# Substitutions in a minibinder against a Hucho hucho PLA2c domain-containing protein

The binder covers an exposed β-strand edge, the helices beside it and several surrounding loops on its target, a PLA2c domain-containing protein from Hucho hucho. A strand of the 66-residue minibinder pairs with that edge, while its helix lies against a largely nonpolar patch bordered by charged residues.

Target sequence: MASKEKIQLVDAGLKINSPYPPVLRTSRDVDLIISLDFSEGDPFETVISAKEYARQQKVPFPPVKESVREEKDHPRDCYVFEGRRPEEPTIMHMPLFNLQNCQGEEEIKKEREKYTTFQQHYGAPEIEHLLKKAKDNLKNNKCRILEQILLAVRRRKNRKFVAQ

Starting binder: FWRYIFLRLVEFLLELLRDLGFTPSVDEDDDDNVVIAVILNNDDDDDDDGVYSVIHVRPRDSRRRR

A model of the two together, with the target as the first chain:
């Protein structure tokens, strides 16, 4: 029997591996996306793929300059991609390992490699290490989070007022 | 594994939002509602796509800020 088996494995690798499609659906009416990126490789690949997905599906998406990929090996701890139009959500993108919580590119690379999904030997110390870095990223940016939530409240009020 | 990490982080974020003056909202028609999607991305999602949560929050005293 001629086999189609390669398409099953390839299909799993061809789908978009991100939670962006369900949160970008316009019926969800999302104002703010907090993106916690735990990628081993390019921490901006997912958001760039989501931008292309949004273009194809004709759903609102904030502008994201592809030049952010120049920082892929030494990202900052928080990027704000603000929507230009009221219907566009804002994205707060937070790479897990970054220049605020690691000492340079070499530490970032080592931390990323340590936490790949192919290594299933995560004990309690490794879990708490991950959680601390991720929690610190959130704590260190709480002022930006507050600012973006307040801006989101205003955008939502404007959408409801205009829609009337 | 990633689901566990995500749940821990969402709970932490909700505590942070509460400290900033926001509470969960049950009324979707509230003028002060904000819909926040929290997503977690990782490289290696064989069958575990990234996880997400959509939360609805409002300022705790929005009606009394005059």
């Amino acid at each position: 029997m001629a086999s189609k088996e390669k398409i099953q494995l390839v299909d799993a690798g061809l789908k978009i591996n991100s939670p962006y499609p369900p949160v970008l659906r316009t019926s969800r009416d999302v104002d703010l996306i907090i993106s916690l990126d735990f990628s081993e490789g390019d921490p901006f690949e997912t958001v760039i793929s989501a931008k292309e997905y949004a273009r194809q599906q004709k759903v609102p998406f904030p502008p994201v300059k592809e030049s952010v990929r120049e920082e892929k090996d030494h990202p900052r701890d928080c990027y704000v991609f603000e929507g230009r139009r009221p219907e566009e959500p804002t994205i707060m993108h937070m790479p897990l390992f970054n220049l605020q919580n690691c000492q340079g590119e070499e530490e970032i690379k080592k931390e990323r490699e340590k936490y790949t999904t192919f290594q299933q030997h995560y004990g309690a110390p490794e879990i708490e290490h991950l959680l601390k870095k991720a929690k610190d990223n959130l704590k260190n940016n709480k002022c930006r989070i507050l600012e973006q939530i307040l801006l989101a409240v205003r955008r939502r009020k404007n959408r409801k007022f205009v829609a009337q | 594994f990633w689901r566990y990490i995500f749940l821990r982080l969402v709970e932490f974020l909700l505590e942070l939002l509460r400290d900033l003056g926001f509470t969960p909202s049950v009324d979707e028609d509230d003028d002060d509602n904000v819909v926040i999607a929290v997503i977690l991305n990782n490289d290696d999602d064989d069958d575990d796509d990234g996880v997400y949560s959509v939360i609805h929050v409002r300022p705790r005293d929005s009606r009394r800020r005059r």

All structures and binding effects described here are computed predictions, not measurements. Each variant is compared with its parent, the best design so far, and substitutions always refer to the binder.

## Leu40Met + Asn42Gln + Asp49Arg

Relative to the parent, Leu40Met + Asn42Gln + Asp49Arg is predicted to bind about the same. Met40 keeps leucine's contact with target Phe38 and adds target Leu36, while Gln42 settles against Phe38. Arg49 only grazes the target around Ser18. These small additions bring no predicted advantage, so the starting design remains the parent.

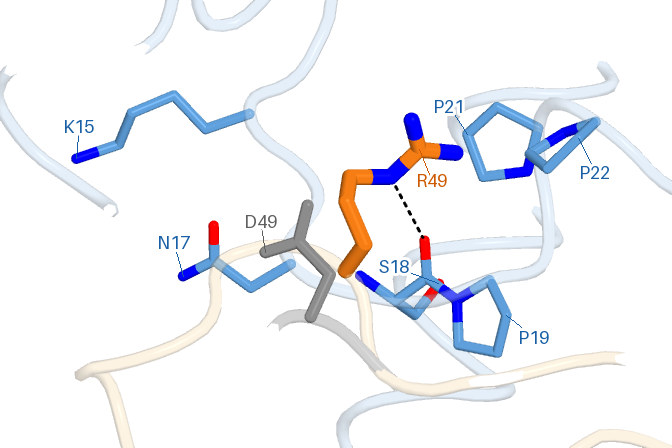
Asp49Arg, with the old side chain in gray, the new in orange and target residues including Asn17, Ser18 and Pro19 in blue. In every panel, a dashed line is a polar contact in that particular model; the text follows the consensus of the predictions, so the two can differ.

## Leu9Ile + Ile39Asn + Gly50Val

The sequence containing Leu9Ile + Ile39Asn + Gly50Val is predicted to bind far more loosely and is discarded. Binder Ile39 sits among target Pro19, Tyr20, Val23, Ile33 and Ser35, with its backbone paired to target Ile34 and Leu36. Asn39 keeps none of this, Ile9 loses target Leu131, and the binder docks differently. A polar amide in a mostly nonpolar site is a plausible cause, although it is not tested alone.

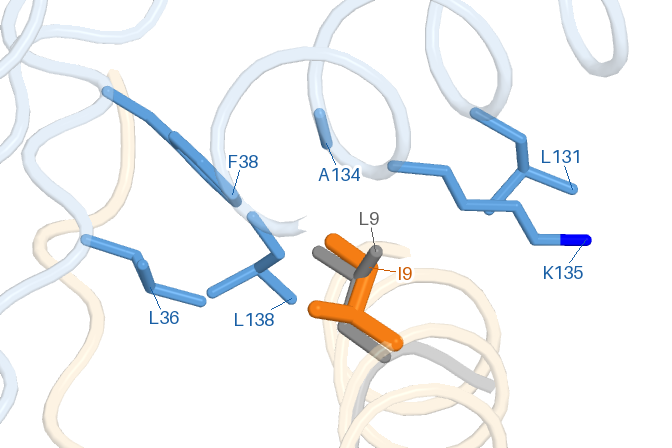
Leu9Ile beside target Leu36, Phe38, Leu131 and Ala134.

## Leu16Ala + Leu17Tyr + Asp29Thr

Leu16Ala + Leu17Tyr + Asp29Thr weakens predicted binding. In the binder helix, Leu16 rests against target Leu138 and Lys142, whereas Ala16 offers only a backbone hydrogen bond to Lys142. Tyr17 reaches target Lys142 and Ile145, but binder Leu9 and Leu13 lose target Phe38 and Ile34, respectively. The helix may be less well seated, and the parent stays.

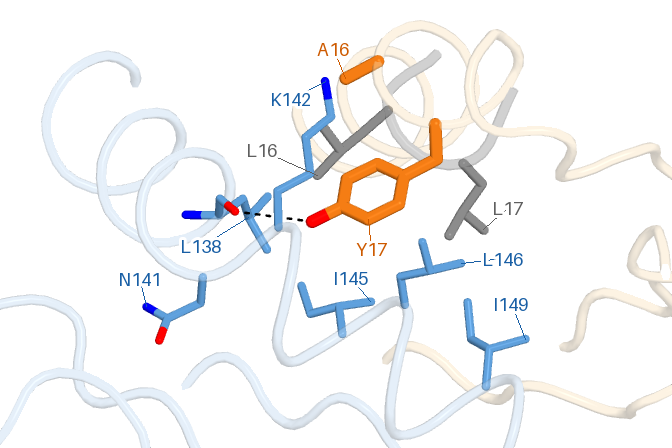
Leu17Tyr and Leu16Ala near target Leu138, Lys142 and Ile145.

## Asn33Trp + Ala37Tyr + Gly50Met

According to the prediction, Asn33Trp + Ala37Tyr + Gly50Met makes the binder worse at holding the target, so it is dropped. Tyr37 preserves alanine's strand pairing and contacts with target Val23 and Val30, and Met50 gains contacts around target Ser18. However, a binder loop loses its polar links to target Lys157 and Lys160. Bulk at position 33 or 37 may shift the strand and adjoining loop.

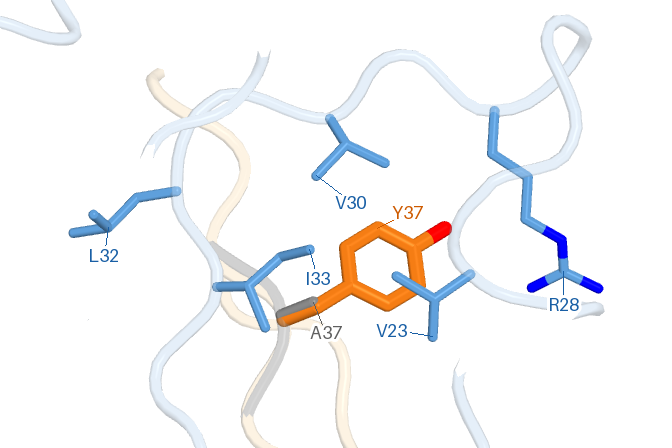
Ala37Tyr with target Val23, Val30, Leu32 and Ile33.

## Leu13Gln + Ala37Lys + Asp44Gly

Next to the parent, the Leu13Gln + Ala37Lys + Asp44Gly variant is expected to bind worse and is set aside. Gln13 largely gives up leucine's contact with target Ile34. Lys37 keeps the strand paired and hydrogen-bonds to the backbone of target Val23, but brings a charge beside nonpolar side chains. Either polar replacement could be responsible.

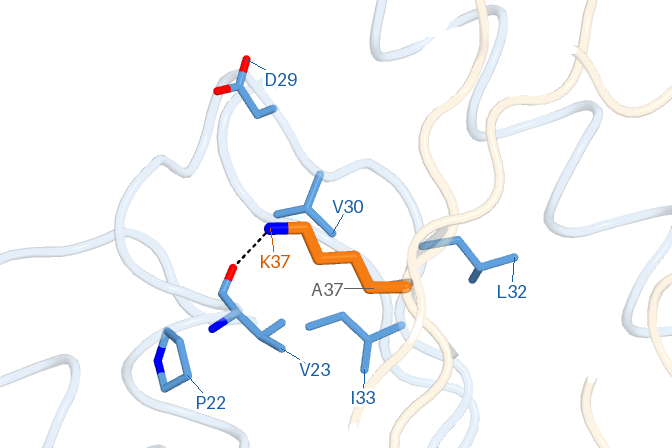
Ala37Lys with target Val23, Asp29 and Val30.

## Phe1Met + Leu16Ile + Gly50Leu

Relative to the parent, Phe1Met + Leu16Ile + Gly50Leu is predicted to bind better. Met1 retains target Tyr122 and Ile127 as partners, and Ile16 retains target Leu138 and Lys142. The clearest difference is in a binder loop, where Leu50 covers target Ser18 and Pro19 and glycine had no lasting contact. That added burial may help, though the credit cannot be divided. This variant becomes the parent.

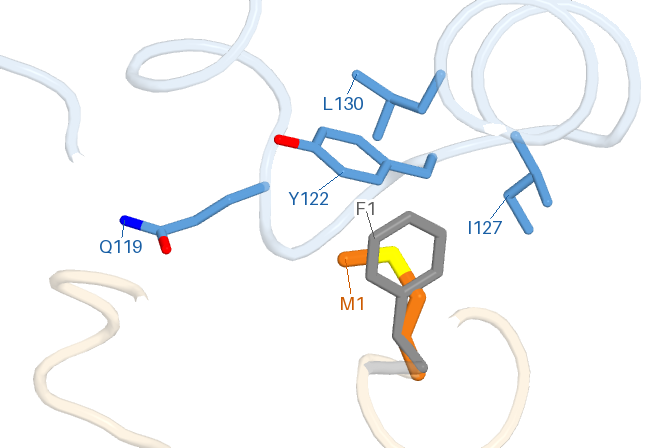
Phe1Met near target Tyr122, Ile127 and Leu130.

## Ile5Val + Asp31Tyr + Ser53Arg

The sequence containing Ile5Val + Asp31Tyr + Ser53Arg is predicted to bind about as tightly as the parent, which is retained. The shorter Val5 keeps target Leu131 but exchanges target Phe38 and Ile127 for Leu130. Tyr31 lies against target Lys160 in place of a salt bridge, and Arg53 stays clear of the target.

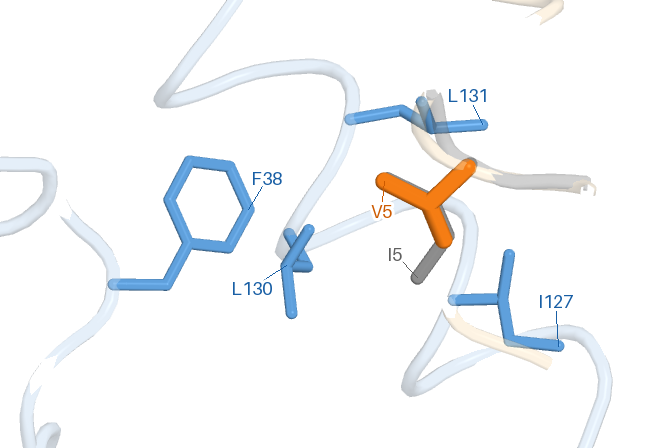
Ile5Val with target Phe38, Ile127, Leu130 and Leu131.

## Leu13Phe + Ile36Val + Asp44Tyr

Leu13Phe + Ile36Val + Asp44Tyr leaves predicted binding essentially unchanged and is not carried forward. Phe13 keeps target Ile34 and extends to target Ile145, while Val36 trades target Ile34 and Ile149 for Leu32. The larger helix residue may offset the smaller strand residue.

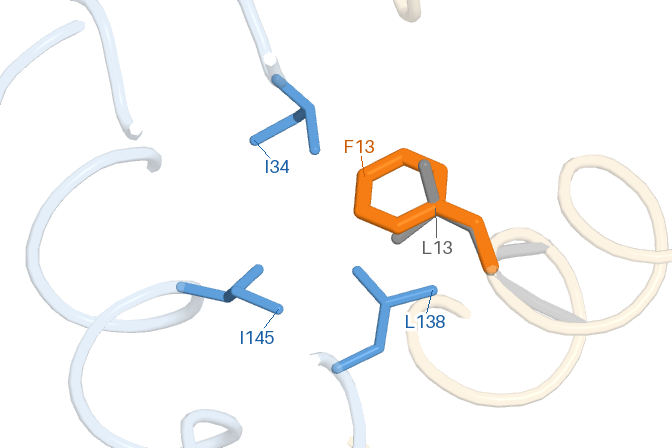
Leu13Phe beside target Ile34, Leu138 and Ile145.

## Arg8Asn + Leu9Phe + Asp43Thr

According to the prediction, Arg8Asn + Leu9Phe + Asp43Thr makes the binder no better or worse at holding the target. Asn8 forfeits the salt bridge to target Glu128, but charges that could repel target Lys135 and Glu40 also disappear. Phe9 shifts from target Phe38 and Leu131 toward Ile34 and Leu138. Gains and losses may cancel, and the parent stands.

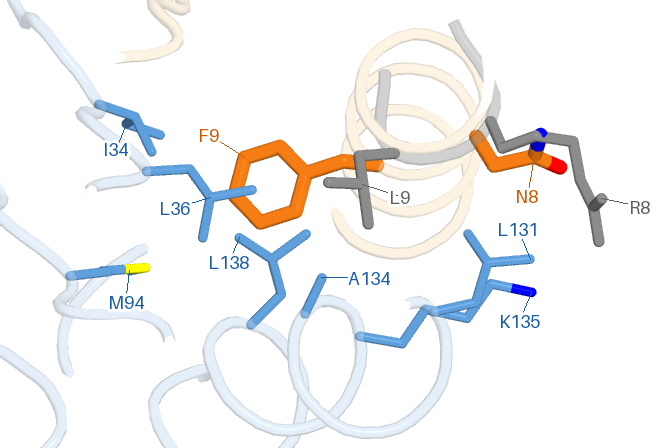
Leu9Phe and Arg8Asn near target Ile34, Leu36, Leu131, Lys135 and Leu138.

## Met1Phe + Ile16Met + Asp48His

Next to the parent, the Met1Phe + Ile16Met + Asp48His variant is expected to bind worse and is rejected. Phe1 still meets target Tyr122 and Ile127, Met16 still meets target Leu138 and Lys142, and His48 has no stable partner. The contacts do not explain the decline.

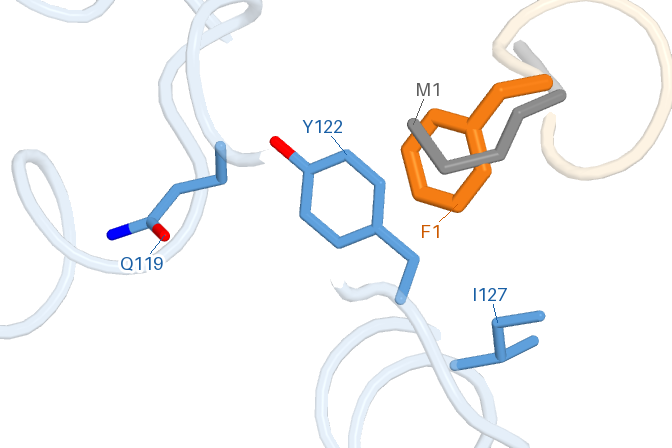
Met1Phe with target Gln119, Tyr122 and Ile127.

## Ile39Val + Asp49Arg + Leu50His

Relative to the parent, Ile39Val + Asp49Arg + Leu50His is modelled to bind about the same. Val39, nonpolar and β-branched like isoleucine, preserves that position's contacts. His50 still covers target Ser18 and Pro19 and adds a hydrogen bond to target Asn17, suggesting that leucine is not essential there. The parent is kept.

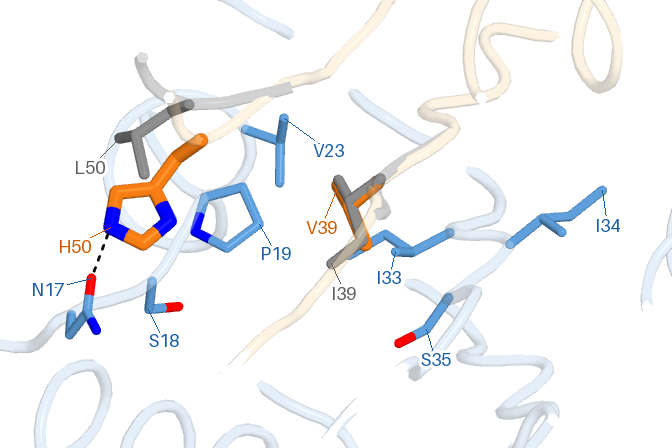
Ile39Val and Leu50His near target Asn17, Pro19, Val23 and Ile33.

## Phe22Trp + Asp31Pro + Asp46Thr

The sequence containing Phe22Trp + Asp31Pro + Asp46Thr is predicted to bind more tightly and becomes the parent. The larger ring of Trp22 keeps target Ile149 and reaches Val153 instead of Leu146 along the target helix. Pro31 replaces a salt bridge to target Lys160 with a backbone hydrogen bond and may stiffen its loop. Thr46 only brushes target Lys15, but binder Asp47 now forms a salt bridge with that lysine. Any of these changes could contribute.

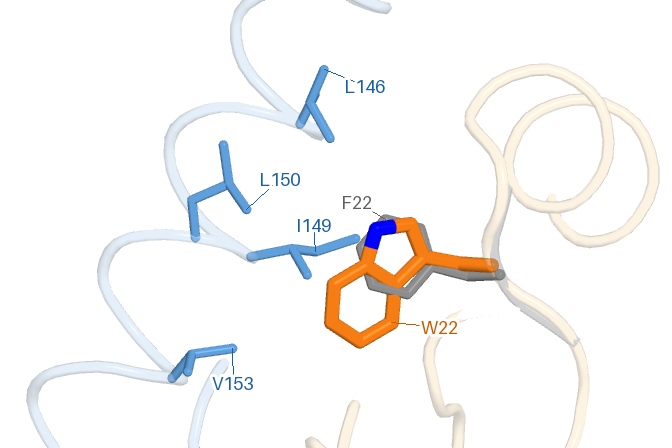
Phe22Trp beside target Leu146, Ile149, Leu150 and Val153.

## Glu11Asp + Asp45Ala + Val54Ile

Glu11Asp + Asp45Ala + Val54Ile leaves computed binding about where it was, so the parent stays. Binder positions 11 and 45 have little or no contact either way. Ile54 keeps target Arg28 and, being larger, also reaches target Val23, without evident benefit.

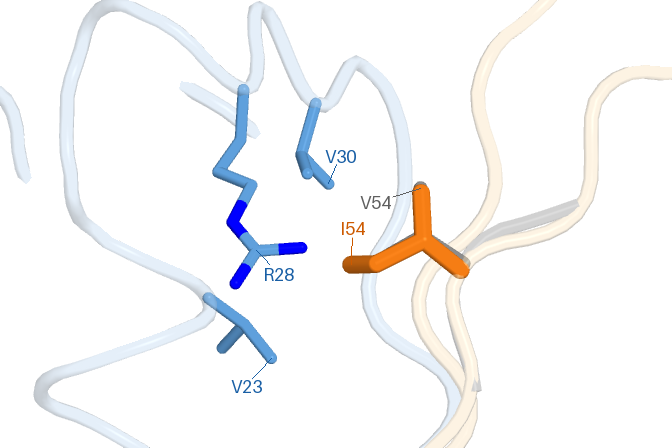
Val54Ile with target Val23, Arg28 and Val30.

## Leu17Phe + Asn42Tyr + Val54Ile

By prediction, Leu17Phe + Asn42Tyr + Val54Ile makes little difference to the binder's hold and is not adopted. Phe17 nestles against target Ile34, Ile145 and Ile149, a patch that leucine only skims. Tyr42 remains peripheral, and Ile54 stays on target Arg28. Loss of the salt bridge to target Lys15 may offset the extra packing.

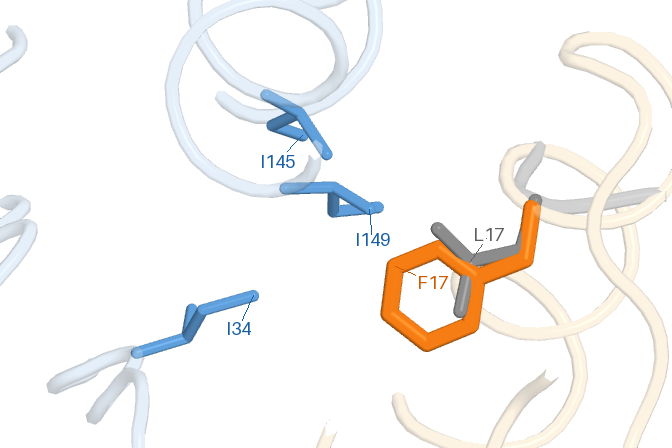
Leu17Phe with target Ile34, Ile145 and Ile149.

## Ile16Thr + Asp32Lys + Asp45Ala

Next to the parent, the Ile16Thr + Asp32Lys + Asp45Ala variant is expected to bind about equally well and does not replace it. Thr16 loses target Leu138 and scarcely reaches target Lys142, while the loop substitutions add no contacts. This tolerance suggests that lost packing at position 16 does not alone explain the earlier Leu16Ala variant.

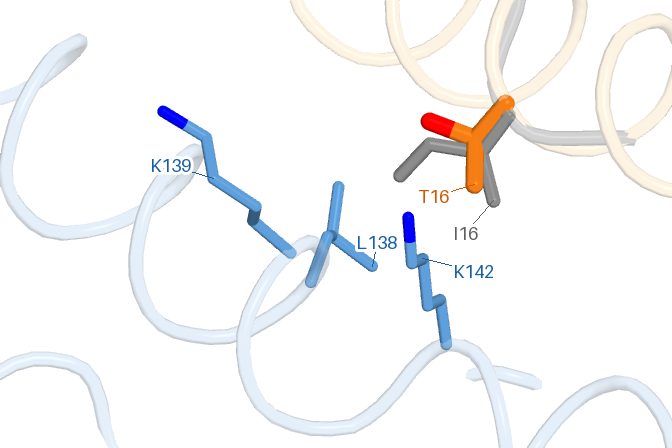
Ile16Thr near target Leu138, Lys139 and Lys142.

## Ile36Leu + Ile39Val + Asp48Met

Relative to the parent, Ile36Leu + Ile39Val + Asp48Met is predicted to bind much the same. Leu36 moves from target Ile34 and Ile149 to Leu32, Val39 again preserves isoleucine's contacts, and Met48 finds no lasting partner. The paired strand seems to accept conservative aliphatic exchanges. The parent is unchanged.

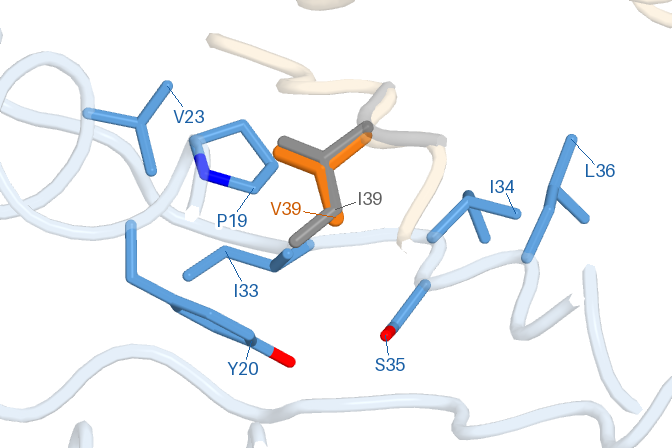
Ile39Val among target Pro19, Tyr20, Val23 and Ile33.

## Phe12Ile + Val38Leu + Asp45Glu

The sequence containing Phe12Ile + Val38Leu + Asp45Glu is modelled to bind with similar tightness and is not retained. Ile12 keeps target Lys135 but no longer spans to target Leu138 and Lys139. Perhaps in compensation, Leu38 gains firmer contact with target Ile34 and Leu36, and Glu45 makes a backbone hydrogen bond to target Asn17.

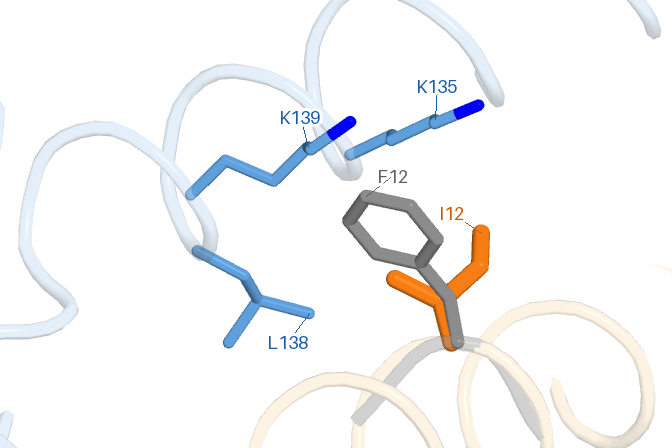
Phe12Ile beside target Lys135, Leu138 and Lys139.

## Ile39Leu + Asp43Lys + Asp44Ser

Ile39Leu + Asp43Lys + Asp44Ser leaves predicted binding roughly unchanged, and the parent remains. Leu39 loses target Ser35 but keeps the nonpolar contacts and strand pairing. Lys43 leaves target Ser39 and Glu40 instead of forming the salt bridge its charge might suggest, while Ser44 gains a backbone hydrogen bond to target Asn17.

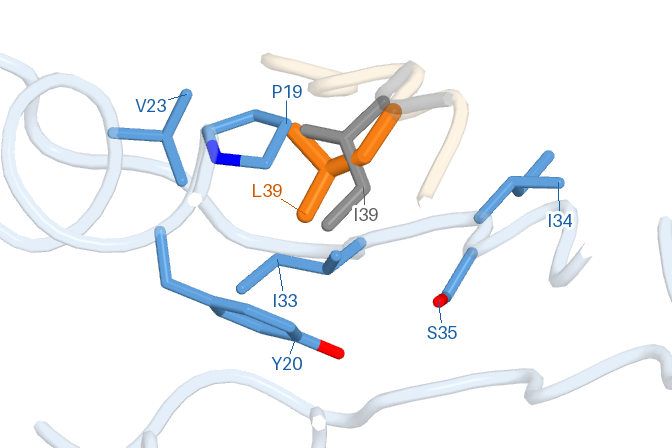
Ile39Leu among target Pro19, Tyr20, Val23, Ile33 and Ser35.

## The resulting design

The best design carries Phe1Met + Leu16Ile + Gly50Leu and Phe22Trp + Asp31Pro + Asp46Thr. It is predicted to bind far better than the starting design, with a confidently modelled interface.

Final binder: MWRYIFLRLVEFLLEILRDLGWTPSVDEDDPDNVVIAVILNNDDDTDDDLVYSVIHVRPRDSRRRR

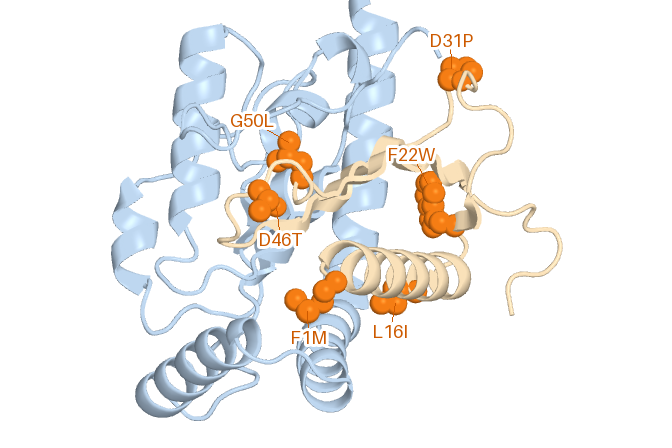
The final complex, with the target in pale blue, the binder in pale orange and side chains that differ from the start as orange spheres.

## What this target wants from a binder

The predictions favor a strand whose positions 35, 37, 39 and 41 pair with the target backbone from Asp31 to Phe38. Binder position 39 suits isoleucine, valine or leucine, and position 37 appears to suit a small residue such as alanine. Alongside, nonpolar helix positions 5, 9, 12 and 13 cover target Ile34, Leu36, Phe38, Leu131 and Leu138, with some latitude in size.

At the margins, the favored binder combines Met1, Ile16 and Leu50 with Trp22, Pro31 and Thr46, each trio supported only as a group. The predictions argue against polar amides at binder positions 13 and 39 and bulky or charged residues at 37, although these too appear only alongside other substitutions. They offer little reason to alter loop charges that have no steady partner on the target.